Student: The site on this bacterial DUF2442 domain-containing protein mixes greasy side chains with acidic ones and exposed loop backbone. How does a nanobody cover the greasy parts without stranding the polar groups away from water?

The target sequence is: MPDVTGVECLENHRLALTFEDGARRELDVTELVPFDGVFAPLRNQDYFRSVRVNSDIGTIVWPNGADFCPDVLYERSRPMGAAHAQTAGGAAARP

The starting nanobody is: QVKLEESGGGLVQAGGSLRLSCAASGSTSYIRYMGWFRQAPGKEREFVADINTYNDNKYYADSVKGRFTIYRDNYKNTVYLQMNSLKPEDTAVYYCNAIDPLYRERYWGQGTQVTVSS

Here is the predicted structure of the unmutated complex.
Amino acid sequence: MPDVTGVECLENHRLALTFEDGARRELDVTELVPFDGVFAPLRNQDYFRSVRVNSDIGTIVWPNGADFCPDVLYERSRPMGAAHAQTAGGAAARP
Amino acid sequence: QVKLEESGGGLVQAGGSLRLSCAASGSTSYIRYMGWFRQAPGKEREFVADINTYNDNKYYADSVKGRFTIYRDNYKNTVYLQMNSLKPEDTAVYYCNAIDPLYRERYWGQGTQVTVSS
């Protein structure tokens, strides 16, 4: 499974993910885990938006250390639609 | 399907220790989180501790930090809760919980009673 190299918060609890193979995919985190236990802080939108990629482990992480295996992120996400794919095209021109 | 089987509950005096076990069987390959919740009579079920089964990160409710330790066996399908310095407030039914985010499944054990007497 390719590593995650980018994350962008969409509305609510949805994320757009960029994988190392160039794939752009989206998912709804509420469909992966219940928001209790280690994931309880995700109920707060400001906290949810603090997600970052940890490049050492190739996945997304929140400040309390909650993360997901990249295989779960890839298998449960969907390819982004044409409108979102259009915004990703400009990045390929960068040195 | 996943089946969770708890054991290790019982009666103990305050200040004592117990170790709970939760064995997972069945289609366990994609369980990524296992942990413990507890429910005292007349109260809502509350989070106690959980462990990521893929990187062993551990999380604890504030009320149990420093007293309880969650860990996994070499088999990775069994999770333990070492409960030290037990207090009467820890009296509850303890439920094992497992989450498979790949198939959107959540499983609960039958519960094991822990009773702490003063």
């Amino acid at each position: 499974m390719p590593d995650v190299t980018g994350v962008e918060c969409l509305e609510n609890h949805r994320l757009a993910l960029t994988f190392e193979d160039g794939a752009r995919r989206e998912l709804d985190v509420t469909e992966l885990v219940p928001f209790d236990g280690v994931f309880a802080p995700l109920r707060n939108q400001d906290y949810f938006r603090s997600v970052r990629v940890n490049s050492d482990i190739g996945t997304i992480v929140w400040p309390n250390g909650a993360d997901f295996c990249p295989d779960v992120l890839y298998e449960r996400s969907r390819p982004m639609g044409a409108a979102h794919a259009q915004t990703a095209g400009g990045a390929a021109a960068r040195p | 399907q996943v089946k969770l089987e708890e054991s290790g509950g019982g009666l103990v005096q305050a200040g004592g220790s117990l170790r709970l076990s939760c064995a997972a069987s069945g289609s366990t390959s994609y369980i990524r989180y296992m942990g413990w919740f507890r429910q005292a009579p007349g109260k809502e079920r509350e989070f106690v501790a959980d462990i990521n089964t893929y990187n062993d990160n551990k999380y604890y409710a504030d009320s149990v930090k420093g007293r309880f330790t969650i860990y996994r066996d070499n088999y990775k399908n069994t999770v333990y809760l070492q409960m030290n310095s037990l207090k009467p407030e820890d009296t509850a039914v303890y439920y094992c919980n497992a989450i498979d985010p790949l198939y959107r499944e959540r499983y609960w054990g039958q519960g094991t009673q822990v009773t702490v007497s003063s």

Tutor: We can examine that through variants of the best design so far, which we call the parent sequence. All structures and outcomes here come from computation, with no affinity measured. Numbering runs sequentially along each chain, rather than by an antibody scheme.

At the start, the binder's CDR1 and CDR2 loops gather around target D67, while CDR3 reaches from target L32 and P34 across to the helix bearing V72, E75 and R76.

Student: What does Y33M do in the binder's CDR1?

Tutor: It greatly reduces predicted binding. The tyrosine rests against target V33 and F39 and hydrogen-bonds to the backbone of D67. With methionine, the model finds no reliable placement for the binder. Methionine is greasy but has neither ring nor hydroxyl, and losing that combination probably matters.

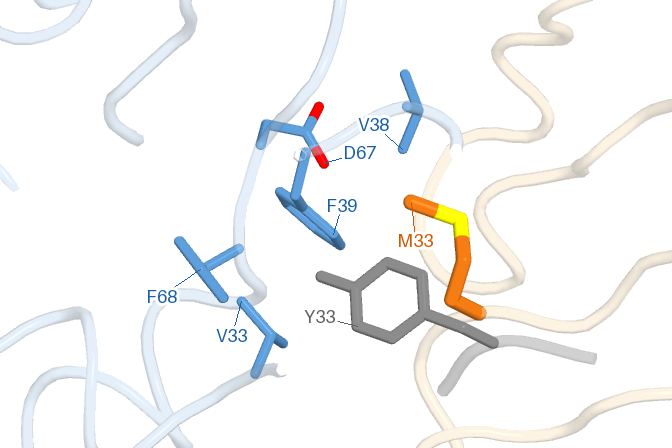
Y33M is shown near target V33, F39 and D67, with the old side chain gray, the new one orange and target residues blue. In every panel, a dashed line is a polar contact in that particular model; the text counts only contacts that most of the models share.

Student: And R104T, in CDR3?

Tutor: That variant is far less likely to bind, by the model. The arginine lies against target E31, whereas threonine leaves the whole pose uncertain, so there are no new contacts to interpret. A residue branched so near the backbone may suit this loop poorly.

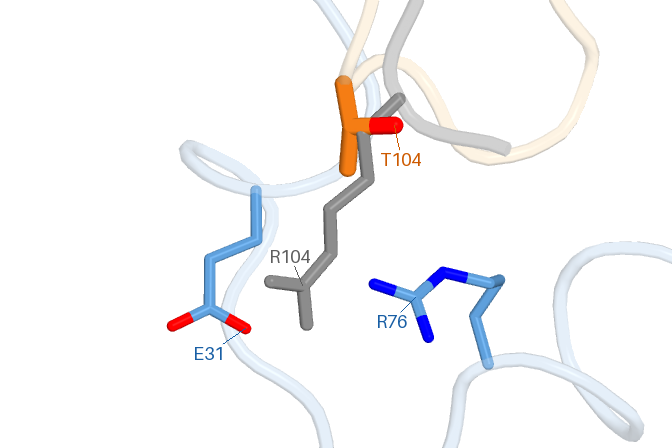
R104T is shown near target E31 and R76, with the variant laid onto the parent's pose.

Student: What about R104G at the same position?

Tutor: Predicted binding is improved, and this becomes the parent sequence. Glycine only grazes target E31, L32 and R76. Elsewhere, binder R32 switches its salt bridge from target D71 to D67, and binder Y30 meets target V72. Since the edited residue gives up contact, I infer that glycine supplies room or backbone freedom that neither arginine nor threonine allows.

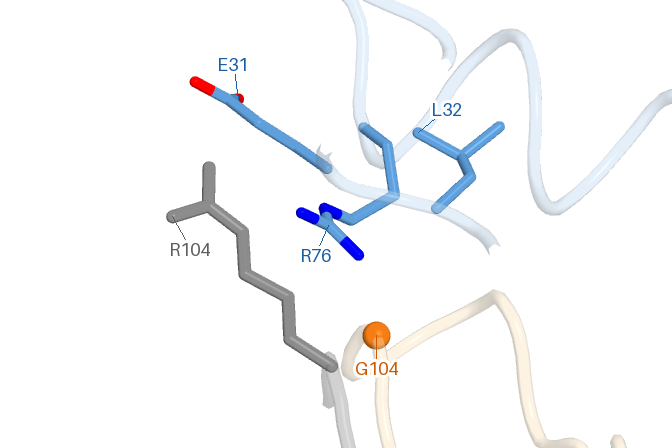
R104G is shown with target E31, L32 and R76.

Student: How does N57K fare in CDR2?

Tutor: Predicted binding is essentially unchanged, so the parent sequence stays. Asparagine just brushes target G65, while lysine lies against it and hydrogen-bonds to its backbone. Binder Y54 gains hydrogen bonds to target D67, but binder Y30 and Y33 lose contact with target V72 and V38, respectively. The gains and losses may cancel.

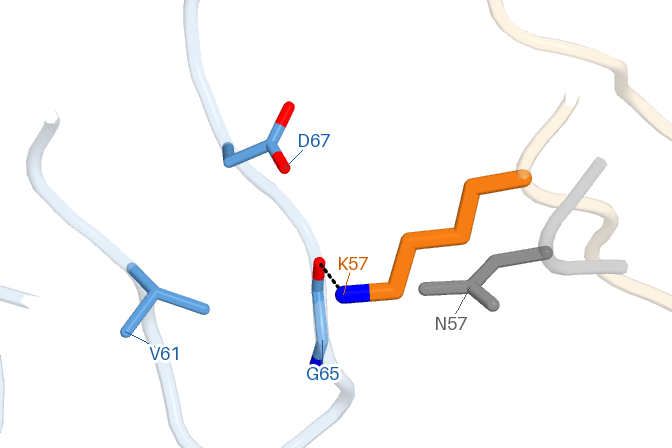
N57K is shown with target V61, G65 and D67.

Student: Suppose G104R and R106Q go into CDR3 together.

Tutor: Predicted binding falls sharply. The restored arginine forms a salt bridge with target E31, but also presses against the like-charged R76. Meanwhile, binder R106 had covered target P34 and paired with D36, and glutamine keeps only a faint touch on P34. Charge repulsion and the lost bridge are both plausible costs, which this pair cannot separate.

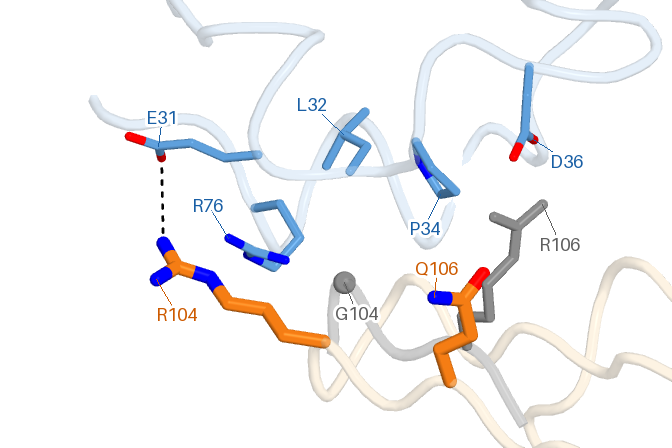
G104R and R106Q are shown with target E31, L32, P34, D36 and R76.

Student: What happens with T28I in CDR1 plus I99L in CDR3?

Tutor: By the model, the pair is much less likely to bind. Position 28 has no lasting target contact with either residue. Binder I99 sits against target V33 and P34, but leucine retains only P34, and binder D50 loses a hydrogen bond to the target's V38 backbone. Isoleucine's shape may fit better, although an indirect effect of T28I remains possible.

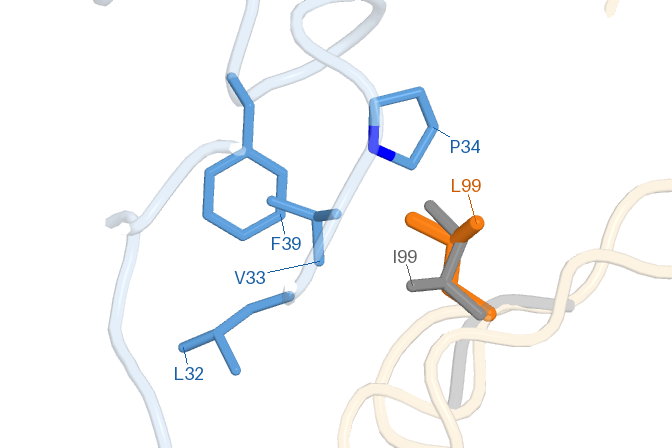
I99L is shown with target L32, V33, P34 and F39.

Student: And Y59F in CDR2 with L102F in CDR3?

Tutor: This variant is more likely to bind, by the model, and both edits enter the parent sequence. Without its hydroxyl, the ring at 59 shifts from target G37 and V38 to V38, G65 and A66. Phenylalanine at 102 keeps leucine's contacts with target V72 and E75 and its backbone hydrogen bond to R76, and adds D71. Binder Y54 also gains hydrogen bonds to target D67. Broader coverage of the helix could help, but neither edit can take the credit alone.

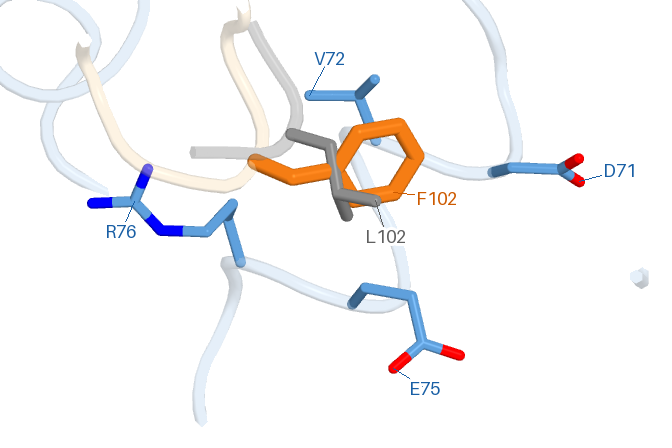
L102F is shown with target D71, V72, E75 and R76.

Student: What does F102G do to that parent?

Tutor: Predicted binding is reduced. The backbone hydrogen bond to target R76 survives, since it needs no binder side chain, but the contacts with D71, V72 and E75 vanish. That suggests the ring contributes by covering the helix surface.

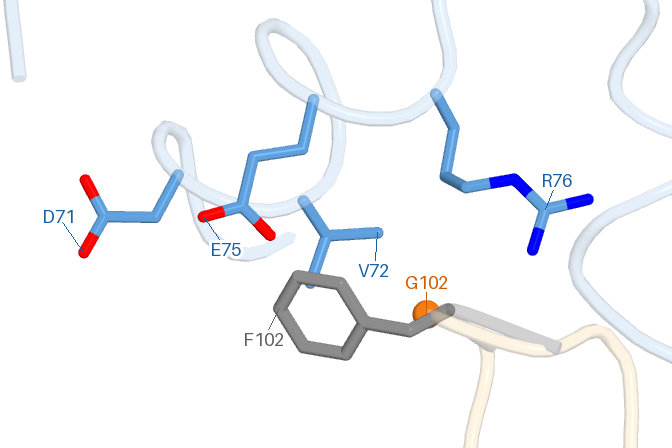
F102G is shown with target D71, V72, E75 and R76.

Student: How about Y33F in CDR1 together with F59L in CDR2?

Tutor: There is a large drop in predicted binding, and the model cannot settle on a pose. Phenylalanine lacks the hydroxyl with which binder Y33 can reach the target's D67 backbone. Leucine replaces the flat ring that lay on target V38, G65 and A66. The missing hydroxyl would fit the methionine result, but F59L could also be responsible.

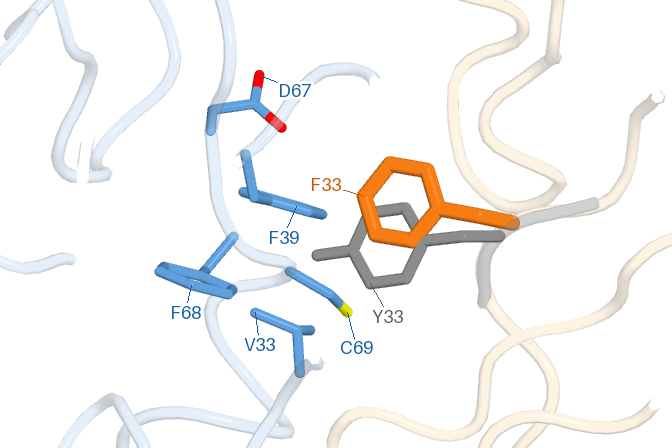
Y33F is shown near target V33, F39 and D67, with the variant laid onto the parent's pose.

Student: What about G104K in CDR3?

Tutor: The variant is far less likely to bind, by the model. Where glycine scarcely met the target, lysine leans on E31 without forming a salt bridge, and binder Y54 loses its hydrogen bonds to target D67. Lysine, arginine and threonine all do worse than glycine here, so accommodating a side chain seems to disturb the wider fit.

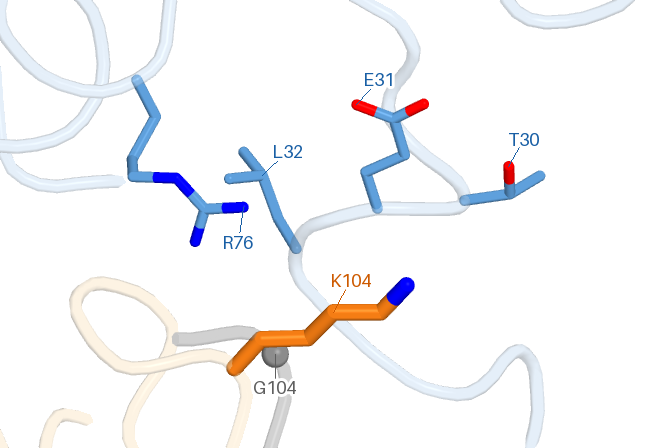
G104K is shown with target E31, L32 and R76.

Student: And the same residue two places earlier, F102K?

Tutor: That lowers predicted binding. Lysine forms a salt bridge with target E75 and keeps the backbone bond to R76, but gives up the ring's coverage of D71 and V72. Binder Y54 again loses its bonds to target D67. A charge pair must compete with water, and this one apparently does not repay those losses.

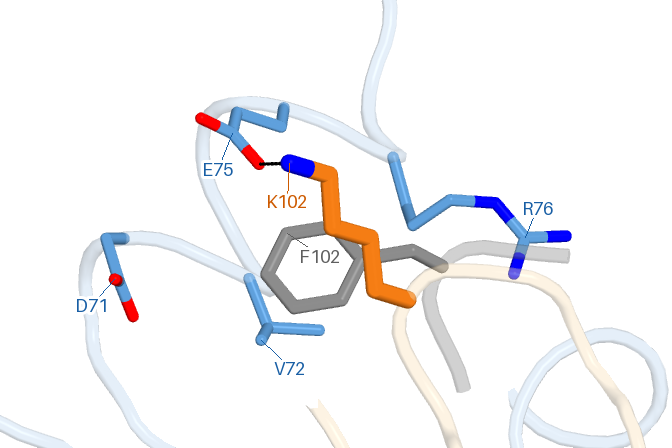
F102K is shown with target D71, V72, E75 and R76.

Student: What does N52K bring to CDR2?

Tutor: Predicted binding stays about level, and the edit is not kept. Asparagine already hydrogen-bonds to target D67. Lysine makes a salt bridge there and bonds to the G65 backbone, but binder Y33, Y54 and F59 lose contact with target V33, F68 and A66, respectively. It looks like an even trade of packing for polar contacts.

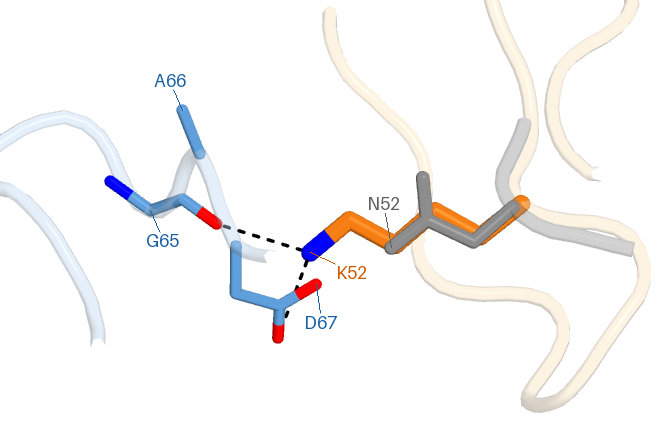
N52K is shown with target G65, A66 and D67.

Student: How do I99T and F102V fare together in CDR3?

Tutor: They reduce predicted binding heavily. Isoleucine rested on target P34, whereas threonine only skims L32, V33 and P34. Valine keeps the backbone bond to target R76 but loses the contacts with D71, V72 and E75. Both smaller residues leave surface uncovered, though their shares of the loss are unknown.

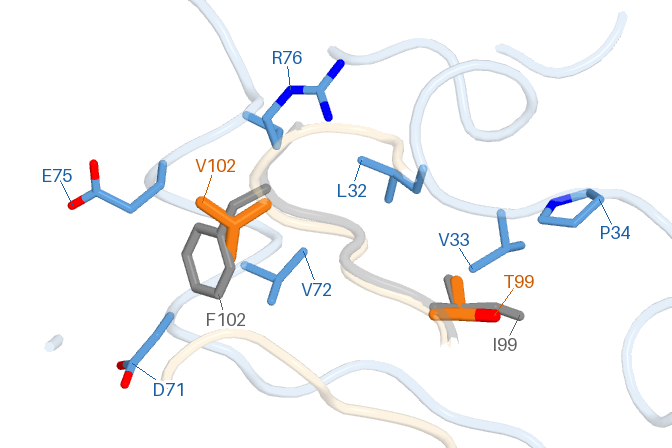
I99T and F102V are shown with target L32, V33, P34, D71, V72, E75 and R76.

Student: What does N57K do on the present parent sequence?

Tutor: Here it improves predicted binding and is carried forward. Asparagine only brushed target D67. Lysine bonds to the G65 backbone as before, but now also forms a salt bridge with D67, with no contacts lost elsewhere. The parent has acquired Y59F and L102F since the earlier attempt, which may position CDR2 more suitably. An edit's value can depend on its background.

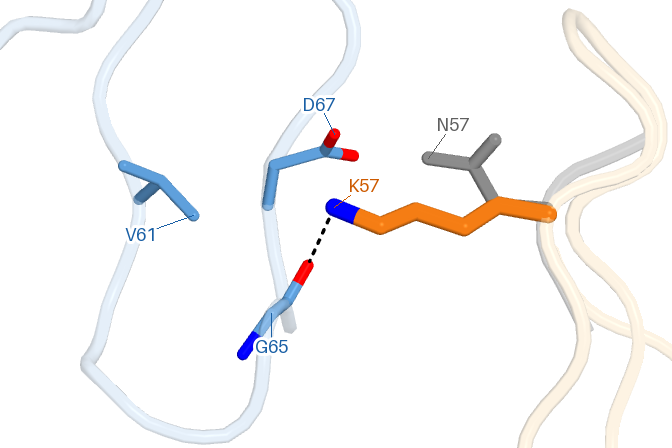
N57K is shown in the updated parent with target V61, G65 and D67.

Student: And D100E, in CDR3?

Tutor: The model makes it less likely to bind. Aspartate has only a glancing contact with target L32, and glutamate has no persistent one. Binder Y33 and Y54 lose contact with target V33 and F68, respectively. The local contacts do not explain this well, though a change in loop shape might.

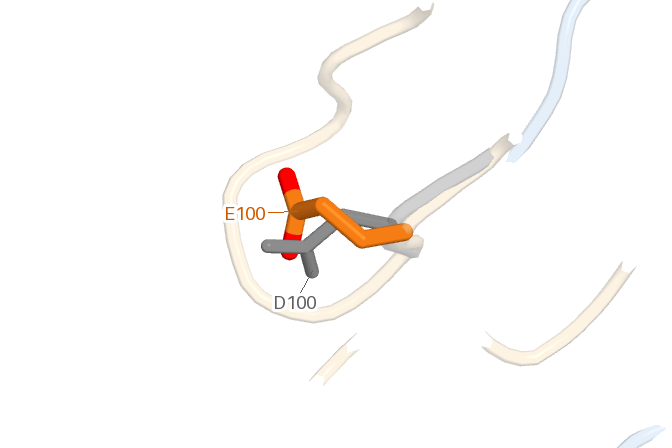
D100E is shown with no target residue near enough to draw.

Student: What about N52H in CDR2?

Tutor: Predicted binding is reduced. Histidine hydrogen-bonds to target D67, just as asparagine does. Binder R32 and Y33 gain bonds to D67, but binder Y54 loses its own. Since the long, flexible lysine is tolerated here, the rigid ring may be what unsettles its neighbors.

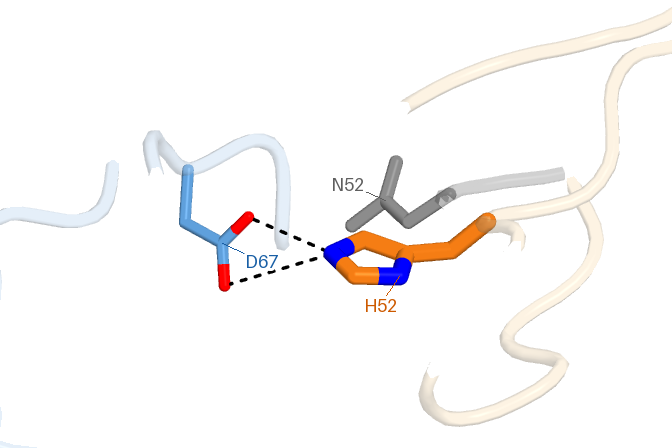
N52H is shown with target D67.

Student: Which design comes out best overall?

Tutor: The one carrying N57K, Y59F, L102F and R104G. It is far more likely to bind than the start, by the model, and its interface is predicted with confidence.

Its sequence is: QVKLEESGGGLVQAGGSLRLSCAASGSTSYIRYMGWFRQAPGKEREFVADINTYNDKKFYADSVKGRFTIYRDNYKNTVYLQMNSLKPEDTAVYYCNAIDPFYGERYWGQGTQVTVSS

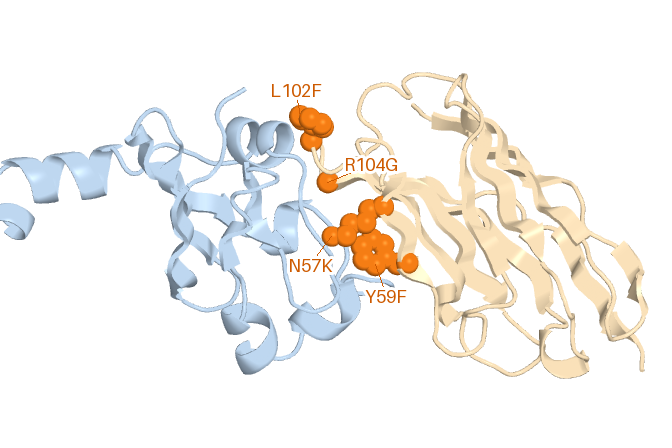
The final complex is shown with the target pale blue, the binder pale orange and the side chains that differ from the start as orange spheres.

Student: So what does this target want from a binder?

Tutor: The predictions favor polar partners around target D67: binder N52, Y54 and, in this background, K57. They favor tyrosine at binder 33, which covers target V33 and F39 while bonding to the D67 backbone.

On the greasy patches, they favor a large hydrophobic residue such as phenylalanine at binder 102, over the target's V72 helix. Binder F59 on target V38 and I99 on P34 are worth keeping, as is R106 paired with target D36, although those positions were changed only in combinations.

At binder 104, the predictions favor glycine. They argue against a side chain there, against methionine at 33, histidine at 52 or glutamate at 100, and against stripping away the ring at 102 or trading it for a charge. A new salt bridge appears to help when the surrounding contacts survive.